Biochemist: The target is a (p)ppGpp synthase/HD superfamily hydrolase from Hyphomicrobiales, possibly one domain of it, and the binder is a nanobody.

Target sequence: MTYEAQLKKAIDIATKAHEGQSSKTGGPFIDHVRRVAEHVTGEDETLVAWLHDVVEKGPGWTFERLREEGFSQRVIDAVDAMSKRDGEDYFDFVRRSIESPLARPVKRADLTDNLAQMRQMGGDGGKFAEGLRILGETYPA

Starting nanobody: QVQLVESGGGLVQAGGSLRLSCAASGFTNGIYIMAWYRQAPGKEREWVAAIMSKTGSTKYADSVKGRFTISRDNAKNTVYLQMNSLKPEDTAVYYCYVEDYDDYWGQGTQVTVSA

The two are predicted to dock like this:
Amino acid sequence: MTYEAQLKKAIDIATKAHEGQSSKTGGPFIDHVRRVAEHVTGEDETLVAWLHDVVEKGPGWTFERLREEGFSQRVIDAVDAMSKRDGEDYFDFVRRSIESPLARPVKRADLTDNLAQMRQMGGDGGKFAEGLRILGETYPA
Amino acid sequence: QVQLVESGGGLVQAGGSLRLSCAASGFTNGIYIMAWYRQAPGKEREWVAAIMSKTGSTKYADSVKGRFTISRDNAKNTVYLQMNSLKPEDTAVYYCYVEDYDDYWGQGTQVTVSA
Repeated sequence: MTYEAQLKKAIDIATKAHEGQSSKTGGPFIDHVRRVAEHVTGEDETLVAWLHDVVEKGPGWTFERLREEGFSQRVIDAVDAMSKRDGEDYFDFVRRSIESPLARPVKRADLTDNLAQMRQMGGDGGKFAEGLRILGETYPA
Repeated sequence: QVQLVESGGGLVQAGGSLRLSCAASGFTNGIYIMAWYRQAPGKEREWVAAIMSKTGSTKYADSVKGRFTISRDNAKNTVYLQMNSLKPEDTAVYYCYVEDYDDYWGQGTQVTVSA
């Protein structure tokens, strides 16, 4: 499957999976996903960005279902790294995500978008600012 | 041990008012954002309003602007939704949402607005 076919499929999956979902600050959740995808480079990073919340937030989606759709194990493993597990400490989750070289730039874009959305509401960034600090200390520029 | 206790739902005539409350307890981290969502029968859950816990900044869905007011009592970790000028289309189960490092949902409280 070509990258273009994979990208079209990833966008279609994410759009359907997040249909009707709102972000915690309002607006369609798919807009967050699109902004994250727009802020990464590389083909696999872009696929991961579109899919990064599909398993966590999309009804009926699993990593095996993503494999059945034809995504590579490399992409699926990075989406898994981006997916918080039940009972996982939030900062342990951040550290796990950034250990994946493929997920790391996607996680950076994800945290950056969440931070920007929170600051637009007048917040101090909270856990998202701390997540970016952890990433920057672990993987300096 | 985290608990969200919602109250204030009920039956009201169109044009009437209700005040919803959600008391949050058991959080070991600082609460970051509190929000209300609603779900009408046969529809997806929709975001209604949010308040930033630290700054008190608020945001509203267009469908409720000017009619609904979200507020918070910081000392009680309680979020309120004052709903004025209620319409039949506001009929839904209203859910409290609270986030610290994790996200939490209340059980929902029914609001029914009769014509």

What is the site like?

Structural biologist: The target offers a loop around K24, a patch from K84 to F91, and a stretch running from helical M118 and M121 through a glycine-rich loop to K127. Numbering is sequential along each chain, not by antibody convention. All structures and binding outcomes here are computed, not measured.

Biochemist: In the starting parent, CDR1's Y32 touches target M118, G125, G126 and F128, hydrogen-bonding to G125's backbone, while CDR3's D100 grazes target K127. Are Y32V and D100Q likely to reinforce the interaction?

Structural biologist: No, it is predicted to be badly undermined, with no reliable bound arrangement. Valine may be too small to replace the ring, but either mutation could be responsible.

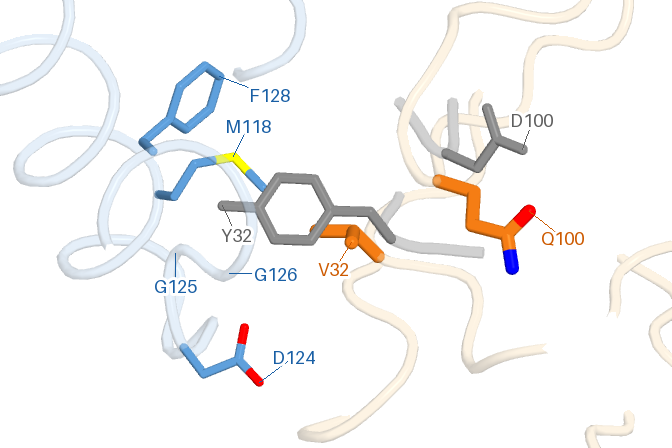
Y32V and D100Q near target M118, G125 and F128, with old side chains gray, new ones orange and target residues blue. The close-ups each come from a single predicted structure, whose polar contacts are dashed; the text counts only contacts that most of the models share.

Biochemist: Summarise the consequence of T55A, T58V and D102S. T55 hydrogen-bonds to target G122's backbone, T58 brushes target M121, and D102 salt-bridges target K84.

Structural biologist: Reduced predicted binding. A55 and S102 only skim the target, and V58 makes no lasting contact. Losing both polar links probably outweighs gains elsewhere, including a salt bridge from binder D103 to target K57.

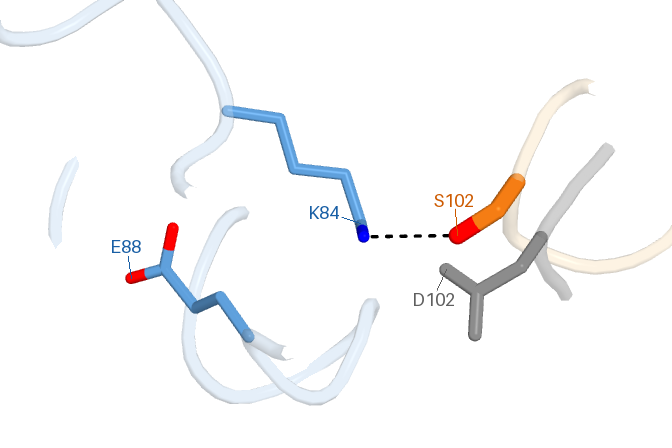
D102S beside target K84 and E88.

Biochemist: Tell me whether I33P, A50V and D100L affect binding. I33 rests against target K24 and M118, A50 grazes target K24 and M121, and D100 grazes target K127.

Structural biologist: They seem to: modelled binding weakens sharply, and no convincing complex forms. Proline may distort the backbone at CDR1, though its effect isn't isolated.

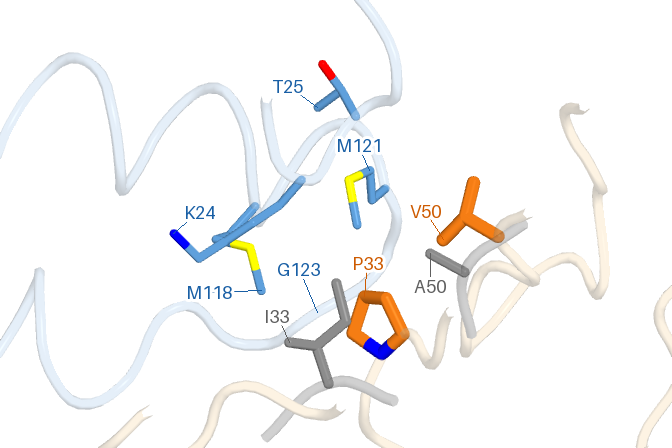
I33P and A50V near target K24, M118 and M121.

Biochemist: Is D102Q alone, replacing the aspartate paired with target K84, a gain or a loss?

Structural biologist: A predicted loss. Q102 hydrogen-bonds to target D89 and Y90's backbone, but the salt bridge goes, as does binder S57's bond to target M121. In this parent, the exchange apparently doesn't pay.

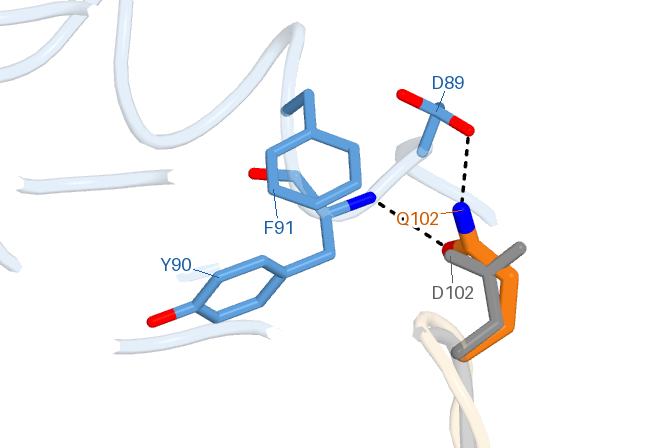
D102Q near target D89, Y90 and F91, with the old binder laid onto the new pose.

Biochemist: Are Y32L and E99R likely to strengthen the interaction? Y32 lies against target M118 and G125, and E99 salt-bridges target K24 and K127.

Structural biologist: No, predicted binding is far weaker, with no dependable placement. Arginine between two lysines plausibly turns attraction into repulsion, and losing the tyrosine may contribute.

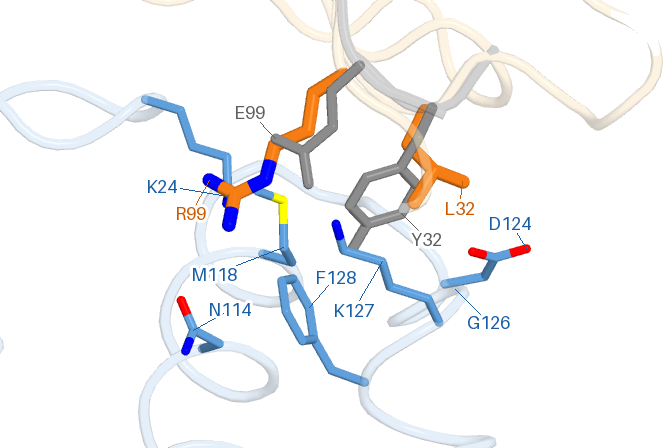
Y32L and E99R near target K24, M118 and K127, with the variant laid onto the parent's pose.

Biochemist: Sum up I33L with M52I. I33 contacts target K24 and M118, while M52, in CDR2, contacts target M118 and M121.

Structural biologist: Enhanced predicted binding, so this becomes the parent. L33 keeps target M118, I52 meets target M121 and G123, and binder A50 settles against M121 too. These nonpolar shapes may fit the methionines better, though neither mutation can take sole credit.

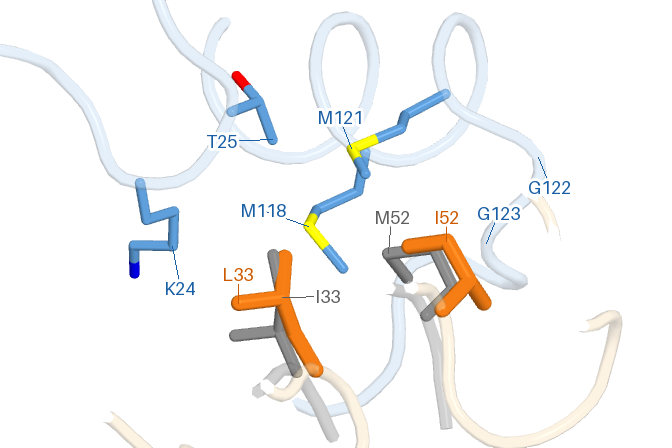
M52I and I33L near target M118, M121 and G123.

Biochemist: Does E99L, replacing the glutamate that bridges target K24 and K127, affect binding?

Structural biologist: It seems to: computed binding weakens. Leucine still leans on target K24 but forms neither salt bridge, suggesting that the negative charge matters here.

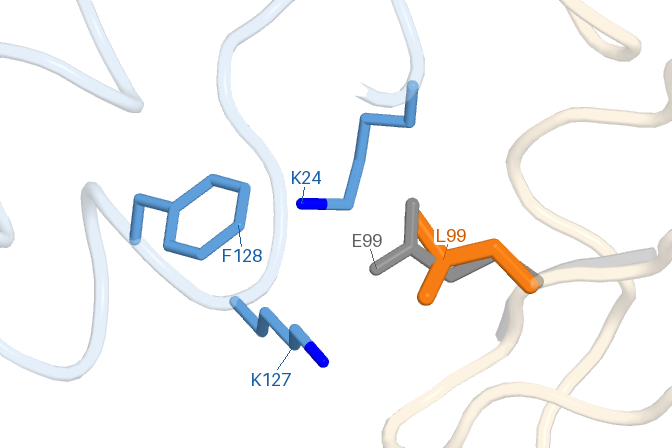
E99L beside target K24, K127 and F128.

Biochemist: Is E99L with I51V and D100M a gain or a loss? Alongside E99's lysine contacts, I51 and D100 only brush target M121 and K127, respectively.

Structural biologist: A large predicted loss, leaving no credible complex. The missing salt bridges probably contribute, but the faint contacts of the other two positions don't explain the further drop.

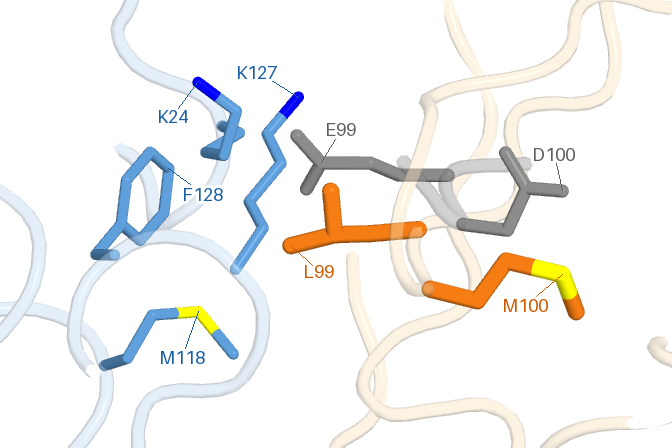
E99L and D100M near target K24, M118 and K127.

Biochemist: Are G30S, Y32D and S53A likely to reinforce the interaction? Y32 now touches target M118 and G126, while G30 and S53 have no stable target contact.

Structural biologist: Yes, it is predicted to be greatly reinforced, and all three carry forward. D32 nestles against target M118, G123 and D124, hydrogen-bonding to the backbones of D124 and G125. Binder Y101 also gains target G126 and E130. S30 and A53 remain unengaged. A short carboxylate plausibly suits the loop's exposed backbone amides, although this design doesn't isolate it.

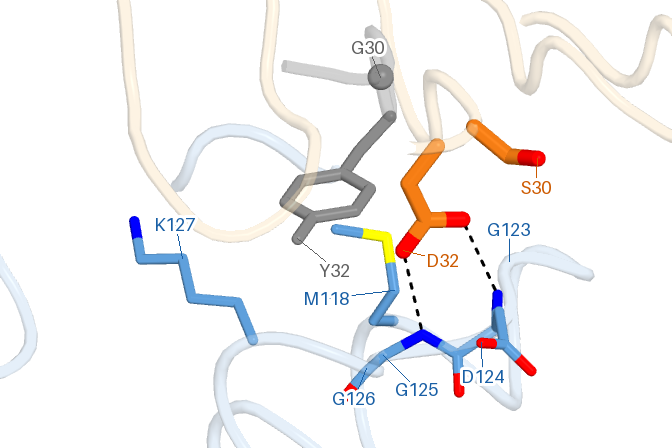
Y32D and G30S with target M118, G123, D124 and G125.

Biochemist: Summarise the consequence of D32Y, which swaps that loop-bonded aspartate back to tyrosine.

Structural biologist: Greatly reduced predicted binding. Tyrosine rests on target G126 without either backbone bond. Since binder S30 and A53 remain, this shows that the aspartate itself matters to the prediction.

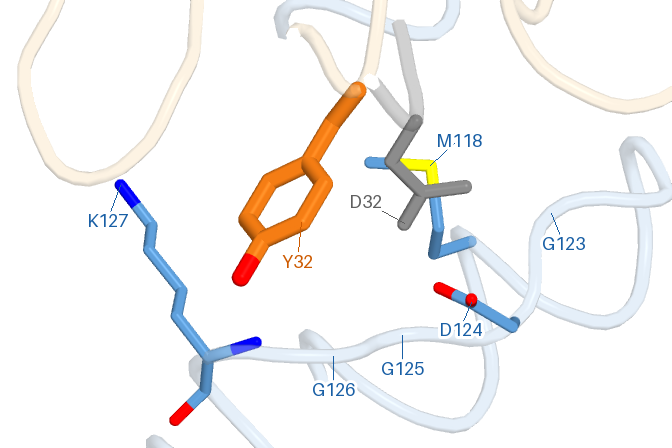
D32Y beside target D124, G125 and G126.

Biochemist: CDR2's K59 hydrogen-bonds to target T25's backbone and lies against target M121. Tell me whether K59M affects binding.

Structural biologist: It seems to: predicted binding weakens. Methionine touches both residues but cannot donate the hydrogen bond, and binder S57 loses its bond to target M121. Lysine's amino group apparently supplies something that packing cannot.

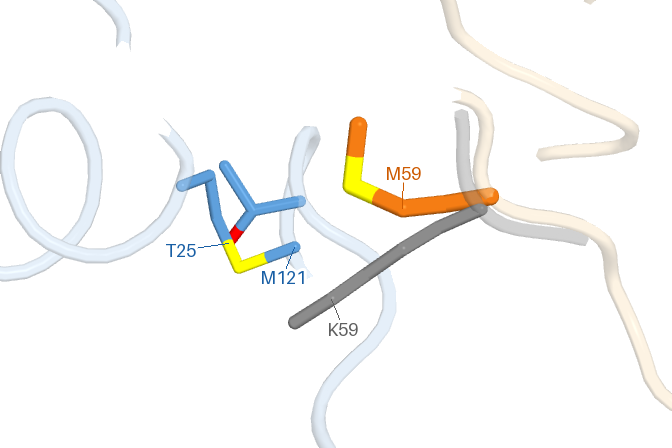
K59M beside target T25 and M121.

Biochemist: Are N29H and L33I a gain or a loss? In CDR1, N29 has no regular partner, and L33 touches target M118.

Structural biologist: A loss, as modelled. H29 stays unengaged and I33 reaches target K24 as well as M118, but binder D32 loses its M118 contact and its bond to target D124. Isoleucine's branch near the backbone may displace its neighbour, though H29 could contribute.

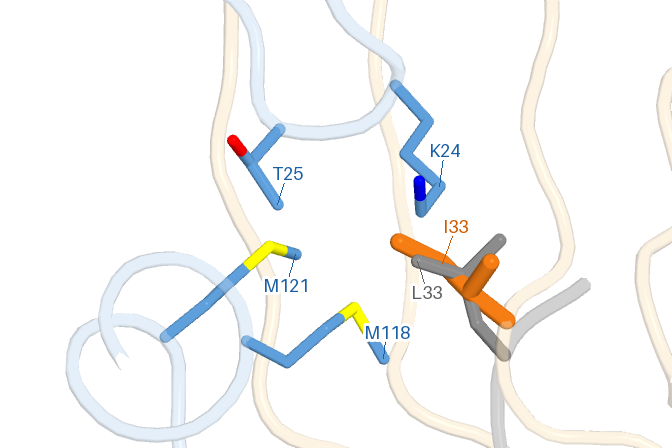
L33I near target K24, M118 and M121.

Biochemist: Are I52L and D103L likely to strengthen the interaction? I52 covers target M121, G122 and G123, and CDR3's D103 salt-bridges target K127.

Structural biologist: No, it is expected to be severely undermined, and the nanobody finds no reliable position. Lost charge pairing, a poorer fit against the loop, or both could explain it.

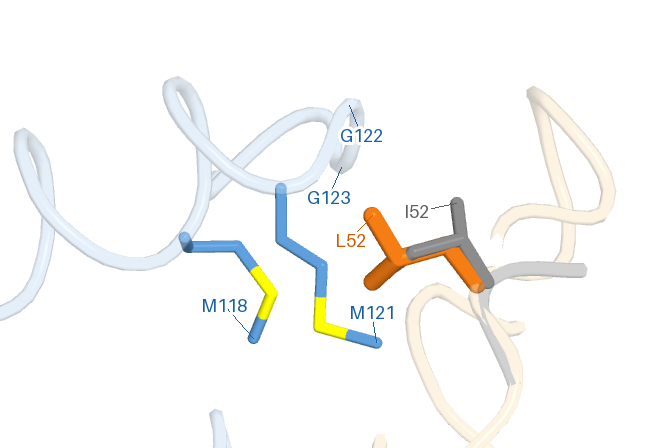
I52L near target M121, G122 and G123, with the variant laid onto the parent's pose.

Biochemist: Sum up D102Q in the current parent. D102 now touches target Y90, hydrogen-bonds to its backbone and sits close to target D89.

Structural biologist: Enhanced predicted binding, making this the new parent. Q102 keeps both interactions with target Y90 and hydrogen-bonds to D89, probably relieving repulsion between two acids. Earlier, the same mutation sacrificed a salt bridge to target K84; here there is none to lose.

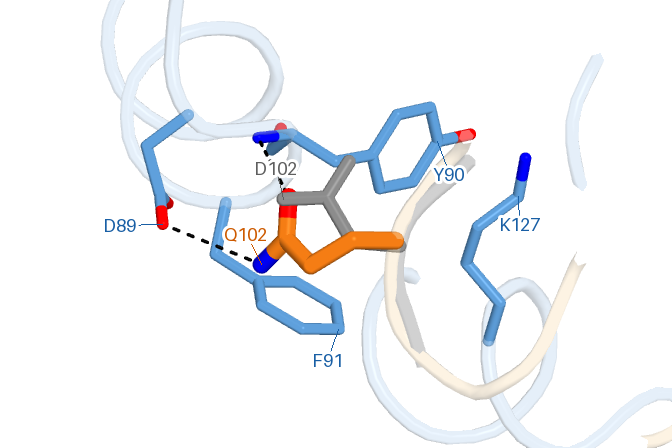
D102Q beside target D89, Y90 and F91.

Biochemist: Does T55N affect binding? T55, in CDR2, rests on target G122.

Structural biologist: It doesn't appear to: predicted binding is about the same, and the parent keeps threonine. N55 only skims target M121 and G122, so that packing probably contributes little.

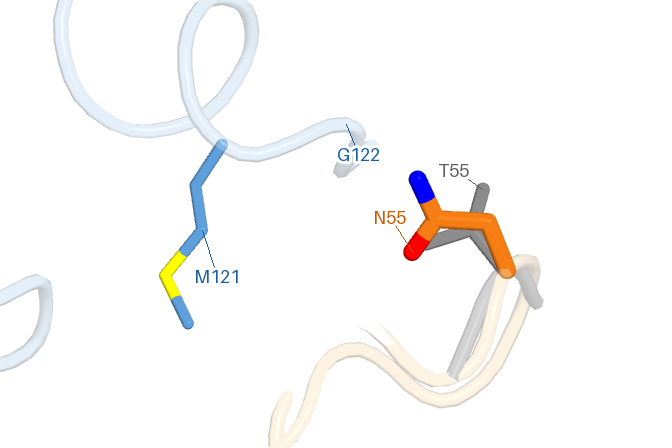
T55N beside target M121 and G122.

Biochemist: Are L33I, I52W and S57D a gain or a loss? L33 touches target M118, I52 spans target M121 to G123, and S57 hydrogen-bonds to M121's backbone.

Structural biologist: A large predicted loss. I33 shifts to target K24, W52 spreads over target K24, T25, M118 and M121, and D57 hardly reaches M121. Binder positions 47, 57 and 59 all lose hydrogen bonds to the target backbone. Tryptophan may wedge the surfaces apart, but its effect isn't separable from the others.

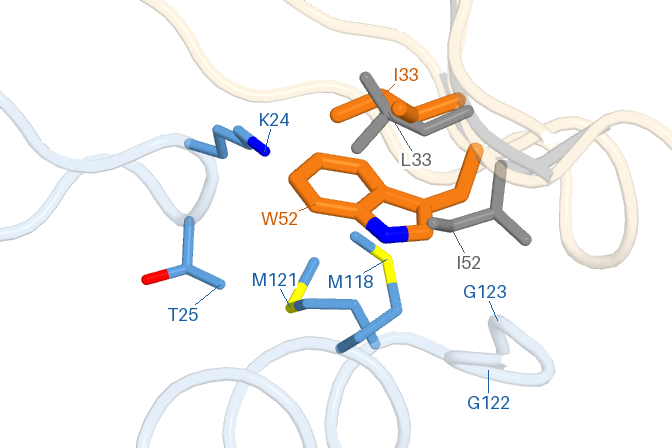
I52W and L33I near target K24, T25, M118 and M121.

Biochemist: With binder Q102 in place, is D32Y likely to reinforce the interaction? D32 still hydrogen-bonds to the backbones of target D124 and G125.

Structural biologist: No, predicted binding again falls steeply. Tyrosine touches target D124 and G126 but makes neither bond, supporting the idea that this loop prefers a compact hydrogen-bond acceptor.

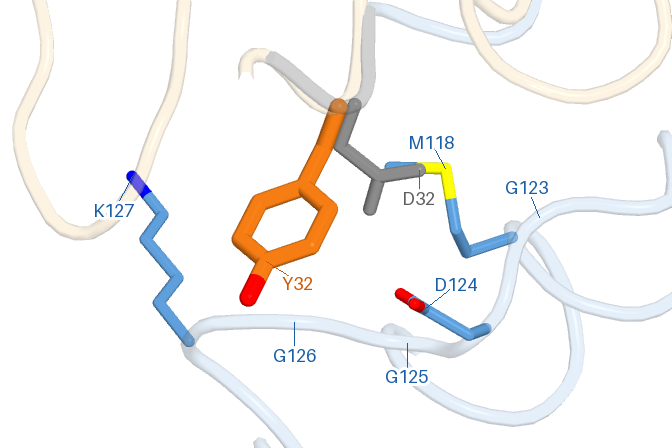
D32Y near target D124, G125 and G126.

Biochemist: Which design is best overall?

Structural biologist: The one carrying G30S, Y32D, I33L, M52I, S53A and D102Q. It is predicted to bind far better than the start, with a confidently modelled interface.

Its sequence: QVQLVESGGGLVQAGGSLRLSCAASGFTNSIDLMAWYRQAPGKEREWVAAIIAKTGSTKYADSVKGRFTISRDNAKNTVYLQMNSLKPEDTAVYYCYVEDYQDYWGQGTQVTVSA

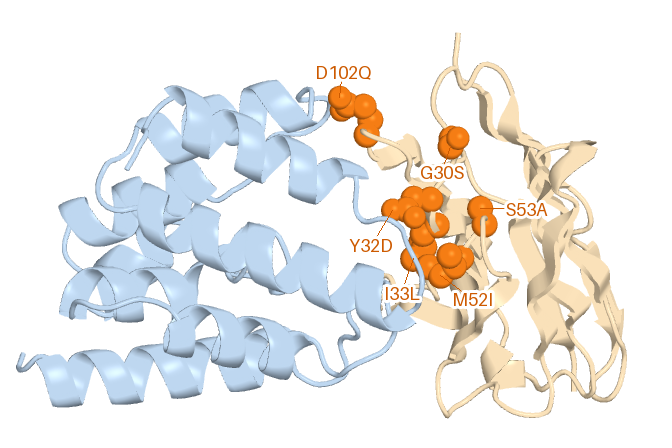
The whole final complex, with the target pale blue, the binder pale orange and side chains that differ from the start as orange spheres.

Biochemist: What does this target want from a binder?

Structural biologist: The predictions favor aspartate at binder position 32 to grip the backbone of target D124 and G125, and glutamate at 99 between target K24 and K127. Binder D103 also pairs with K127, though its contribution isn't isolated. Against the target's methionines, they favor L33 and I52 as a pair, with K59 donating a hydrogen bond to target T25. Neutral glutamine suits position 102 once it lies beside target D89. Binder W47, S57, Y97 and Y101 supply further contacts, none tested alone.

The predictions argue against tyrosine at 32 and against nonpolar replacements for E99 or K59. Arginine at 99, proline at 33 and tryptophan at 52 also look risky, although each appears only alongside other mutations.